# Reshaping a minibinder for a HicB-like antitoxin

The starting design is an 82-residue, three-helix minibinder against a HicB-like antitoxin domain-containing protein. Its first helix lies across a target helix and the neighboring strands, while its second rests on those strands and an adjoining loop.

Target sequence: MRRTDRYFFPAVFTYESGREIAVEFPDLGVATSGVNDDDALLSARELLGCVLFGLEEDGEDIPAPTPLSQVAIEPNEHTVLVDVYMPSVRQAQSTKAVNRTVTLPAWLNALAVEHDVNFSQTLQSALRQQLKV

Starting binder: DEEEQRRLFYRLFKVFYYKLNREIYKRIRESKKKPPIFDVLEALAEFKEKALEKLDKNPNLSYDEAEEIFENIMEEVLEKVR

The two are predicted to dock like this:
């Protein structure tokens, strides 16, 4: 039986003046934060992937998500449905190299070859910098 | 190499952070303090701060050394929420 590829869990965003936005997943018992709505959502998705991967690796059951409409909230709280694609999370934890076919302008490829550029290392460095990892 | 050590450190940090997150959330949210969610975030920020300080001071940590450091920091933070 295949593992579930995509999960959806309700998050609760808590807004309080002078503080970052608090994010919690009540079903999973974890929290994070963000400096604005965009950052809070991205942090929530990263946390969701991390906690679900941890549960998978530990062999623990993943609780059923509470339907969004049934999540109890206070006036300064808002519900947000957050998803994560687990194959991407599982692959990010792998140390195995993968092949990726890319297209380059011919002039750039010729210069890179002439200067003995290591395409794999160059691409990895650029991705790490862009993704801040 | 250094790049592989950073990746291993980051993976190890995530494992301990997720475990600490669940335990602190449980302890603080059940305490009925208000507002409890920000107390959870404060404890997690302490773990991050101490972990980053250790990484900055010890850039060539082995996996076993990093694991011991993270365990000690996690225990220290957990003691404060009791």
């Amino acid at each position: 039986m295949r593992r579930t590829d995509r999960y959806f869990f309700p998050a609760v965003f808590t807004y309080e003046s002078g503080r970052e936005i608090a994010v919690e997943f009540p079903d999973l018992g974890v929290a994070t934060s963000g400096v604005n709505d965009d950052d809070a959502l991205l942090s929530a998705r990263e946390l969701l992937g991390c906690v679900l991967f941890g549960l998978e690796e530990d062999g623990e059951d993943i609780p059923a998500p509470t339907p969004l409409s049934q999540v109890a909230i206070e006036p300064n709280e808002h519900t947000v449905l957050v998803d994560v694609y687990m194959p991407s999370v599982r692959q990010a934890q792998s140390t195995k190299a993968v092949n990726r076919t890319v297209t380059l302008p011919a002039w750039l490829n010729a210069l890179a070859v002439e200067h003995d550029v290591n395409f794999s290392q160059t691409l990895q460095s650029a991705l790490r910098q862009q993704l801040k990892v | 190499d250094e790049e592989e050590q950073r990746r291993l450190f980051y993976r190890l940090f995530k494992v301990f952070y997720y475990k600490l997150n669940r335990e602190i959330y449980k302890r603080i949210r059940e305490s009925k303090k208000k507002p409890p969610i920000f107390d959870v975030l404060e404890a997690l920020a302490e773990f991050k701060e101490k972990a980053l300080e250790k990484l900055d001071k010890n850039p060539n940590l082995s996996y076993d050394e990093a694991e011991e450091i993270f365990e000690n920091i996690m225990e220290e933070v957990l003691e404060k929420v009791r």

On binder helix 1, Tyr18 meets target Val51 and Gly54, and Asn21 hydrogen-bonds to the backbone of target Ala31. Arg22 forms a salt bridge with target Glu60, while Tyr25 and Arg29 engage target Glu24. On helix 2, Ile37, Phe38 and Leu41 surround target Ala22.

All structures and binding changes here are computed, not measured. Each mutant is built on, and compared with, the best design so far, called the working design.

## 1. R29A, I37F, L41F

From what the model says, R29A, I37F and L41F likely diminish binding greatly. Alanine cannot keep the salt bridge to target Glu24, and two phenylalanines may crowd the strands around target Ala22. The mutant cannot be placed reliably, so its new contacts are unknown.

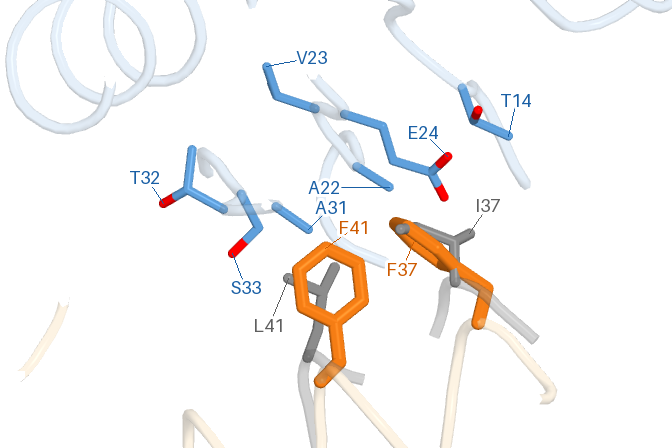
L41F and I37F near target Ala22, Glu24 and Ala31, with old side chains gray, new ones orange and target residues blue. In every panel, a dashed line is a polar contact in that particular model; the text follows the consensus of the predictions, so the two can differ.

## 2. E3P, Y10F, V40P

For E3P, Y10F and V40P, the predicted verdict is a large loss. No dependable binding arrangement emerges, although these positions had little target contact. Both prolines fall in helices and lack a backbone hydrogen-bond donor, so the binder's fold may suffer.

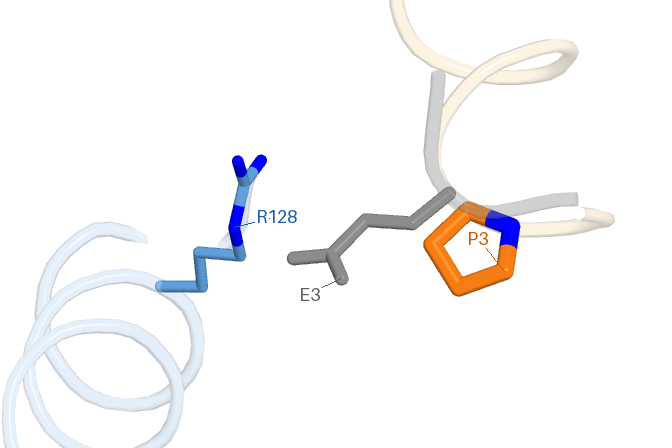
E3P with target Arg128, the mutant overlaid on the earlier pose.

## 3. K19N, N21T, I37N

K19N, N21T and I37N on the target: a probable severe impairment. The original residues met target Asp58 (faintly), Ala31 and Ala22, respectively. The new placement is uncertain, but threonine may miss Asn21's backbone hydrogen bond, and Asn37 puts a polar group where a hydrophobic one sat.

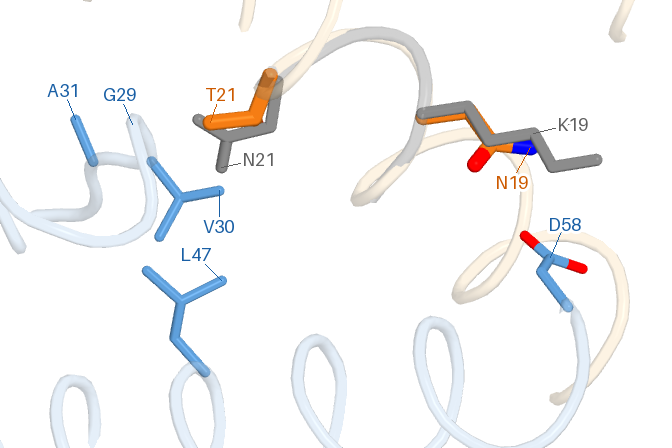
N21T and K19N near target Val30, Ala31 and Asp58, overlaid on the earlier pose.

## 4. F38L, L41Y

The model suggests that F38L and L41Y weaken binding sharply. Phe38 spanned target Thr14, Glu16, Arg19 and Ala22, with Leu41 on the adjacent strands. Leucine may underfill the first site and tyrosine overfill the second, though there is no trustworthy complex to check.

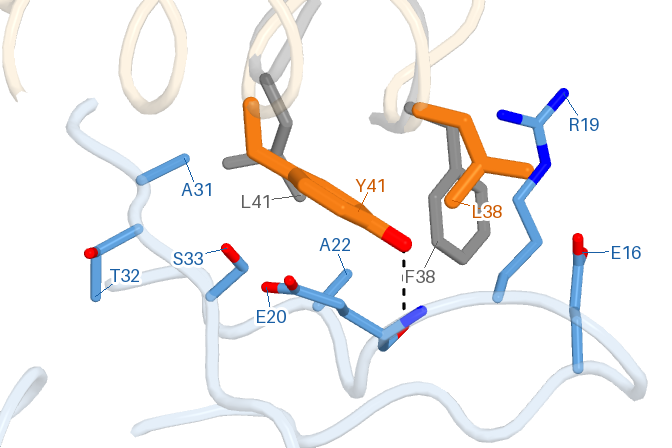
L41Y and F38L near target Arg19, Ala22 and Thr32.

## 5. R11T, I37N

R11T and I37N come out as a computed loss. Position 11 only grazes the target either way. Ile37 covered target Thr14, Ala22 and Glu24, but asparagine keeps just Ala22, and binder Phe38 also leaves Thr14. Thinner coverage of the strands is a plausible cause.

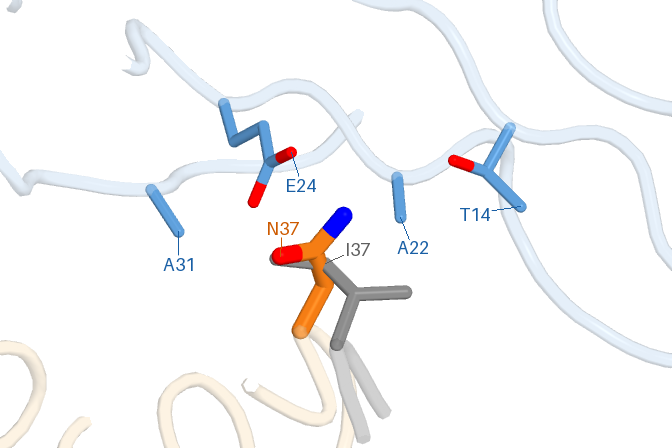
I37N beside target Thr14, Ala22 and Glu24.

## 6. Y18V, R22M

Y18V and R22M on the target: a predicted improvement. Val18 keeps target Val51 while giving up Gly54. Met22 joins it there, abandoning arginine's contact with target Val30 and salt bridge to Glu60. This patch seems to suit nonpolar side chains, although neither replacement is tested alone.

Elsewhere, binder Tyr17 gains a hydrogen bond to target Thr32, and Lys34 takes over from Arg29 in pairing with target Glu24. This mutant becomes the working design.

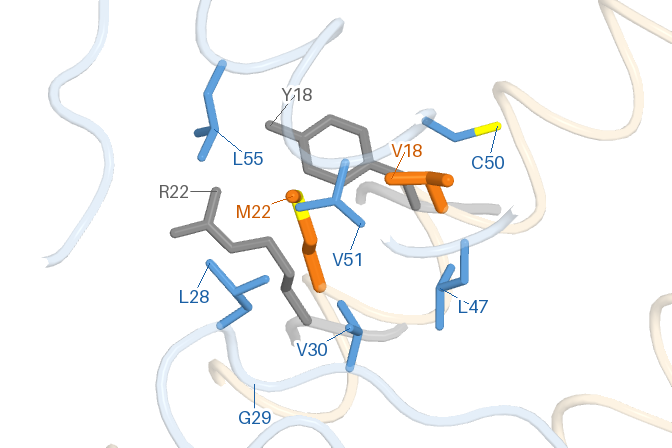
R22M and Y18V near target Val30, Cys50 and Val51.

## 7. Y25L, L41I

According to the model, Y25L and L41I likely reduce binding greatly. Leu25 cannot make tyrosine's hydrogen bond to target Glu24 and meets target Leu55 instead. Ile41 merely brushes target Ala31, where leucine covered Ala22 and Ala31 through Ser33. The binder shifts, perhaps because both footholds on the strands loosen.

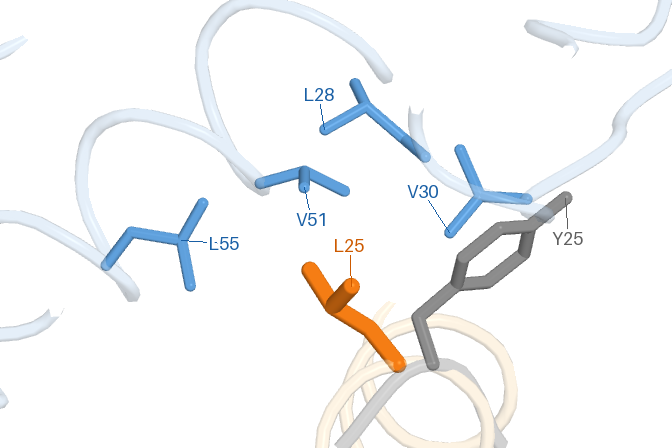
Y25L near target Val30 and Leu55, the old binder overlaid on the new pose.

## 8. Y17A, Y25V, P35V, L44I

The computed verdict on Y17A, Y25V, P35V and L44I is a heavy loss. Removing the tyrosines removes hydrogen bonds to target Thr32 and Glu24, plausibly the main cost. Val25 still reaches target Gly29 and Val30, Ile44 eases off target Ala31, and position 35 stays clear of the interface.

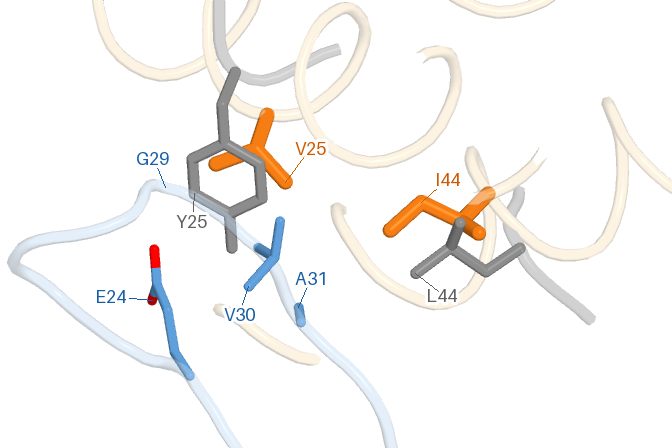
Y25V and L44I beside target Glu24, Val30 and Ala31.

## 9. Y10V, Y17H, F38R

Y10V, Y17H and F38R bring a probable impairment in the model. His17 preserves the hydrogen bond to target Thr32, while Val10 drops a faint contact with target Glu46. Arg38 keeps none of phenylalanine's contacts and the binder sits differently, suggesting that the ring helps position helix 2.

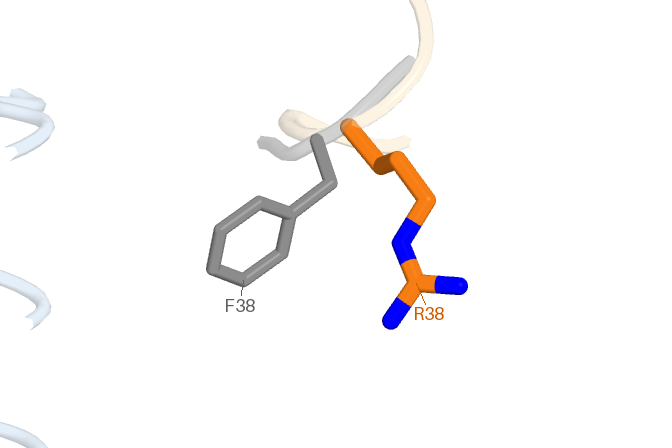
F38R with the old binder overlaid on the new pose and no target residue close enough to draw.

## 10. L8T, N21Q, V40I

The model expects much weaker binding from L8T, N21Q and V40I. Gln21 retains the backbone hydrogen bond to target Ala31, and the other two positions make little or no contact. However, binder Tyr17 loses its bond to target Thr32, and Tyr25 and Leu44 leave target Ala31. The longer glutamine may nudge its neighbors away.

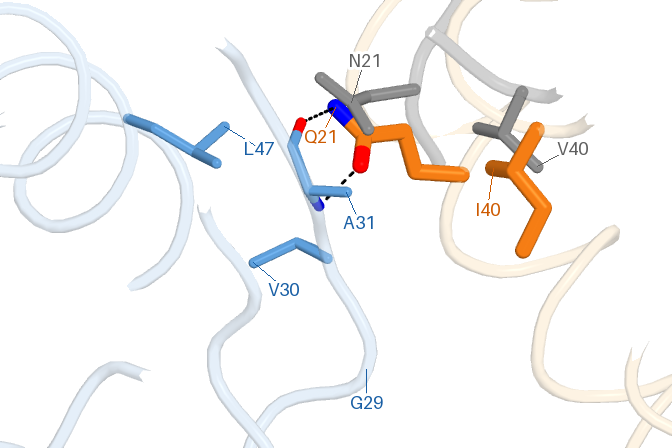
N21Q and V40I near target Val30, Ala31 and Leu47.

## 11. I37V, F38Y, Y63E

I37V, F38Y and Y63E register a predicted loss. Val37 retains target Ala22 and Glu24, Tyr38 adds hydrogen bonds to the backbone of target Thr14 and Glu20, and position 63 lies outside the interface. Those gains may be outweighed elsewhere, as binder Tyr17 and Lys34 lose their bonds to target Thr32 and Glu24.

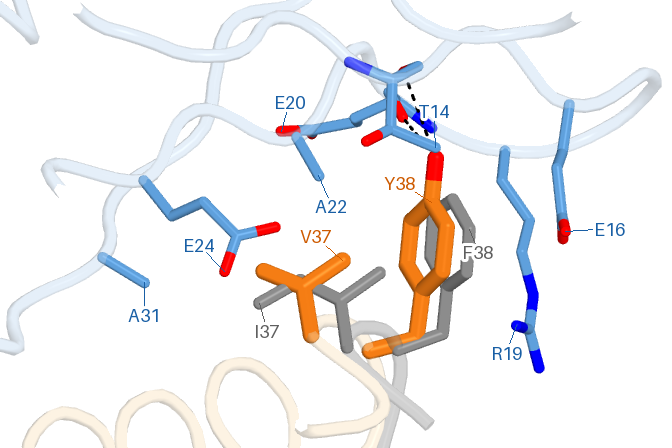
F38Y and I37V beside target Thr14, Glu20 and Ala22.

## 12. M22R, Y25M, I37V

M22R, Y25M and I37V on the target: a large predicted impairment. Arg22 trades target Val51 for Val30 and the old Glu60 salt bridge, while Val37 keeps its partners. Met25 loses target Glu24 and Ala31, again suggesting that tyrosine's ring and hydroxyl matter here.

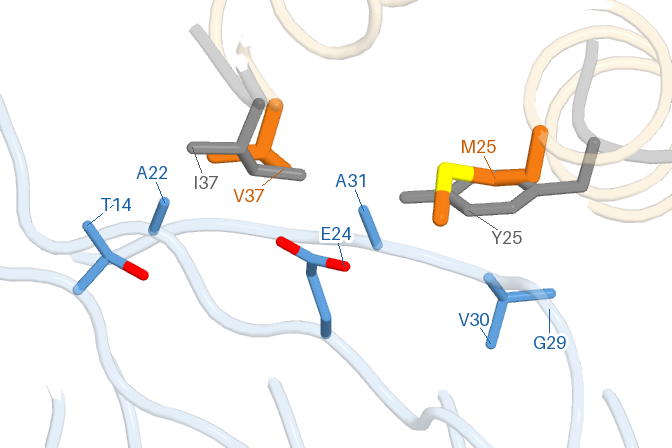
Y25M and I37V near target Ala22, Glu24 and Val30.

## 13. N21Y, Y63K

By the model's account, N21Y and Y63K likely cut binding drastically. Position 63 had no stable contact, whereas Asn21 sat against target Val30 and Ala31. A tyrosine may be too bulky so near the strand, but no reliable placement confirms this.

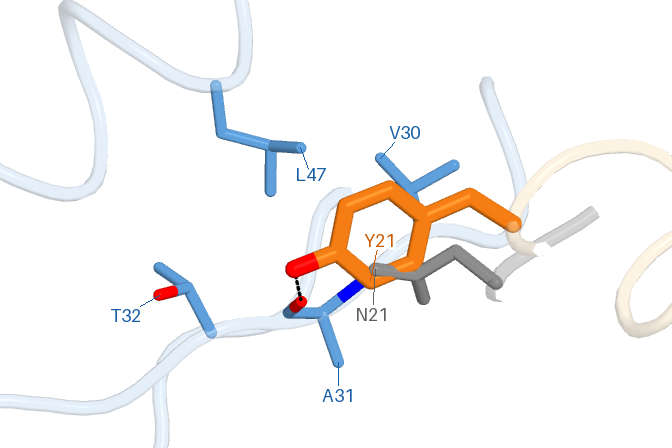
N21Y beside target Val30, Ala31 and Thr32.

## 14. V15Y, F38Y, A43Y, N72K

For V15Y, F38Y, A43Y and N72K, the predicted verdict is a gain. Only position 38 contacts the target steadily. Its ring stays against target Glu16, Arg19 and Ala22, while the new hydroxyl can bond to the backbone of Thr14 and Glu20. Binder Tyr10 and Lys14 also gain contacts with target Glu46.

Tyr38's bonds may help, but they also formed in mutant 11, so the accompanying replacements matter. All four enter the working design.

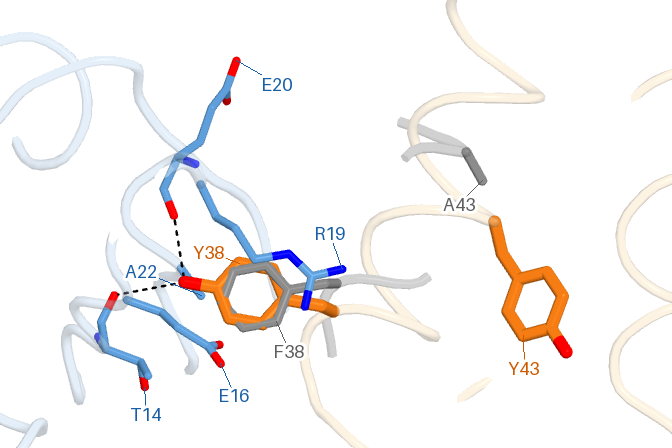
F38Y and A43Y with target Thr14, Arg19 and Glu20.

## 15. M22I, E42D

M22I and E42D are a probable wash in the model. Ile22 leaves target Val51 and only skims Gly29 and Val30, while Asp42 turns a faint contact with target Arg19 into a salt bridge. The effects may cancel, and neither replacement is kept.

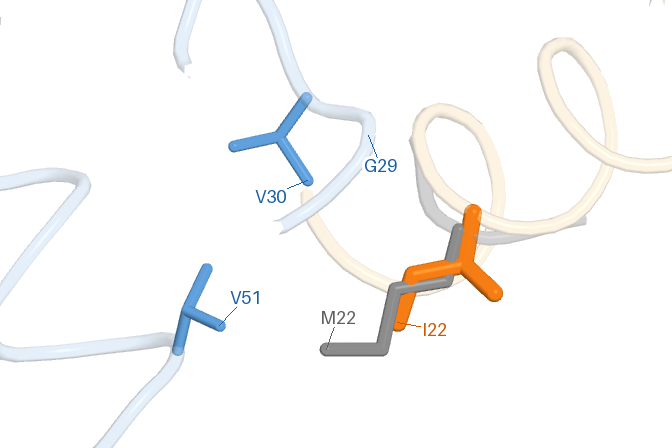
M22I near target Gly29, Val30 and Val51.

## 16. N21Q, L41M

From what the model says, N21Q and L41M likely diminish binding greatly. Both lengthen side chains that already reached target Ala31. The complex is too uncertain to inspect, but the result fits a snug site with little spare room.

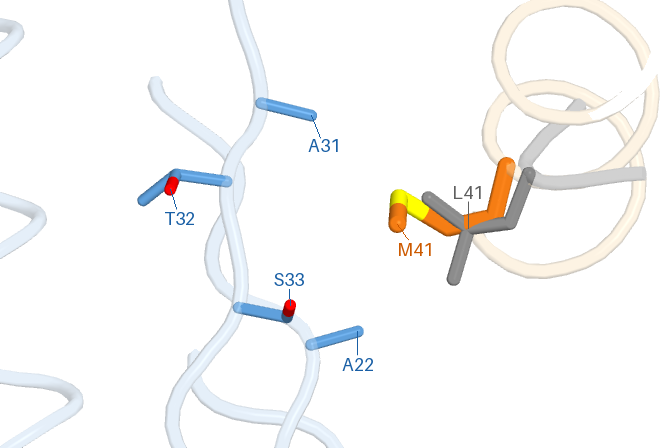
L41M beside target Ala22, Ala31 and Ser33.

## 17. R11W, K14N, Y17R

R11W, K14N and Y17R score as a large computed loss. Trp11 still meets target Gln93 but loses the backbone hydrogen bond. Asn14 keeps target Cys50 and gives up Glu46, which now forms a salt bridge with binder Arg17. That pairing apparently cannot offset the losses, including Tyr17's bond to target Thr32.

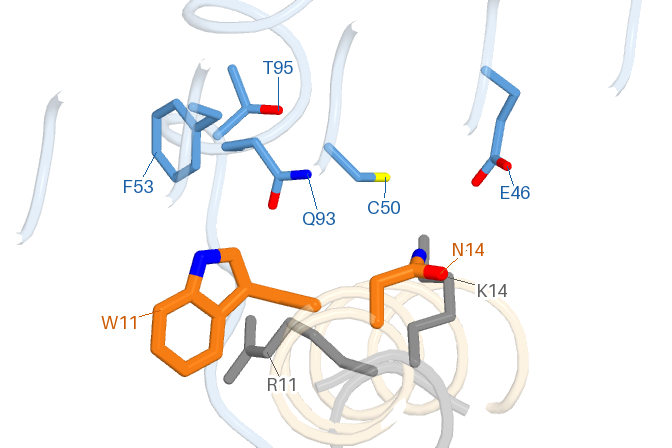
R11W and K14N near target Glu46, Cys50 and Gln93.

## 18. R6K, K14L, P35V

R6K, K14L and P35V on the target: a predicted improvement. Leu14 rests against target Glu46 and Cys50 as lysine did, without the salt bridge. Nonpolar contact may matter more than charge here, though positions 6 and 35, both off the interface, could contribute indirectly. All three join the working design.

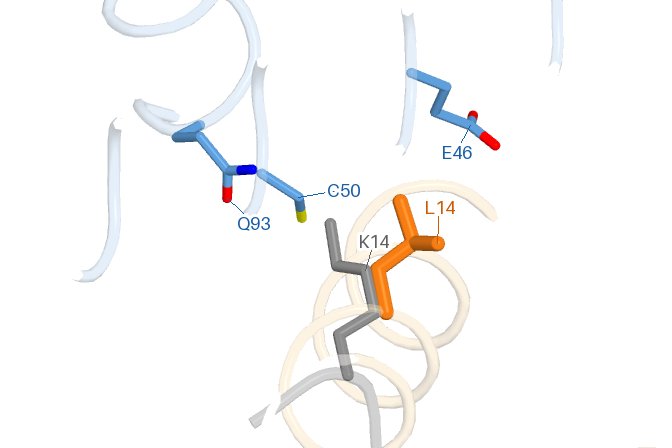
K14L beside target Glu46, Cys50 and Gln93.

## 19. R7H, F9V, L44I

The model indicates that R7H, F9V and L44I likely weaken binding. His7 gains target Thr95, Ile44 keeps target Ala31, and position 9 remains out of contact. These local changes do not explain the result, but binder Tyr10 and Arg11 lose hydrogen bonds to target Glu46 and Ala92, which may contribute. The working design stays.

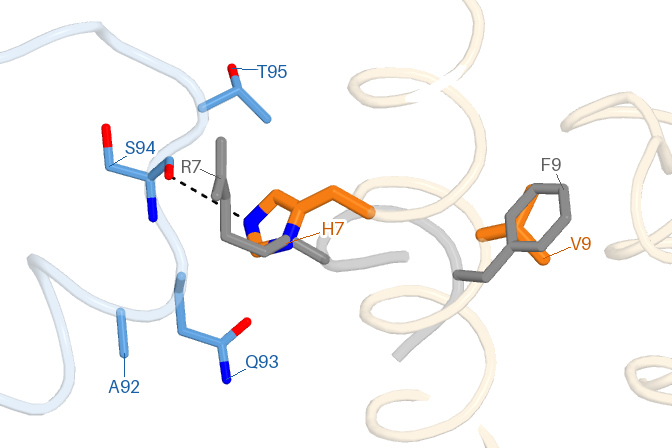
R7H and F9V with target Ala92 through Thr95, the old binder overlaid on the new pose.

## The resulting design

Mutant 18 is the best overall, with a confidently modelled interface and far better predicted binding than the start. It carries R6K, K14L, V15Y, Y18V, R22M, P35V, F38Y, A43Y and N72K.

Final binder: DEEEQKRLFYRLFLYFYVKLNMEIYKRIRESKKKVPIYDVLEYLAEFKEKALEKLDKNPNLSYDEAEEIFEKIMEEVLEKVR

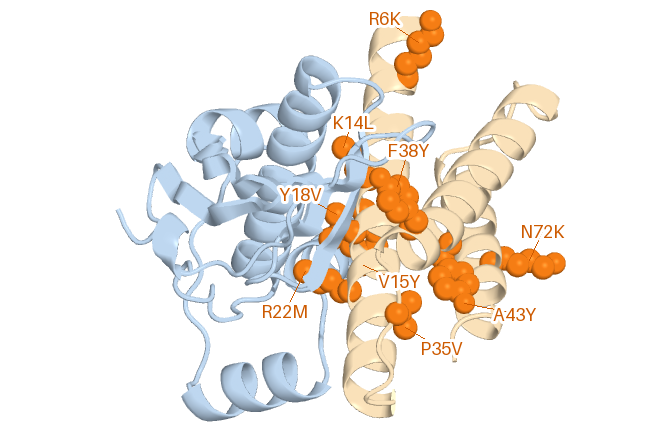
The final complex, with the target pale blue, the binder pale orange and side chains that differ from the start as orange spheres.

## What this target wants

Because replacements always came in groups, preferences at single positions are inferences. Along the target's strands, the predictions favor a compact Asn21 bonding to the backbone of target Ala31, with Tyr17 and Tyr25 bonding to target Thr32 and Glu24. On helix 2, they favor aliphatic Ile37, Leu41 and Leu44 over target Ala22 and Ala31, plus an aromatic ring at 38, where tyrosine can also bond to backbone.

Against the target helix bearing Glu46, Cys50 and Val51, they favor nonpolar Leu14, Val18 and Met22, even at the cost of salt bridges. Binder Tyr10 and Arg11 add hydrogen bonds to target Glu46 and the backbone of Ala92 and Gln93.

The predictions argue against prolines in the helices, reshaping Asn21 or Leu41, removing the ring at 17, 25 or 38, and putting a polar asparagine at 37.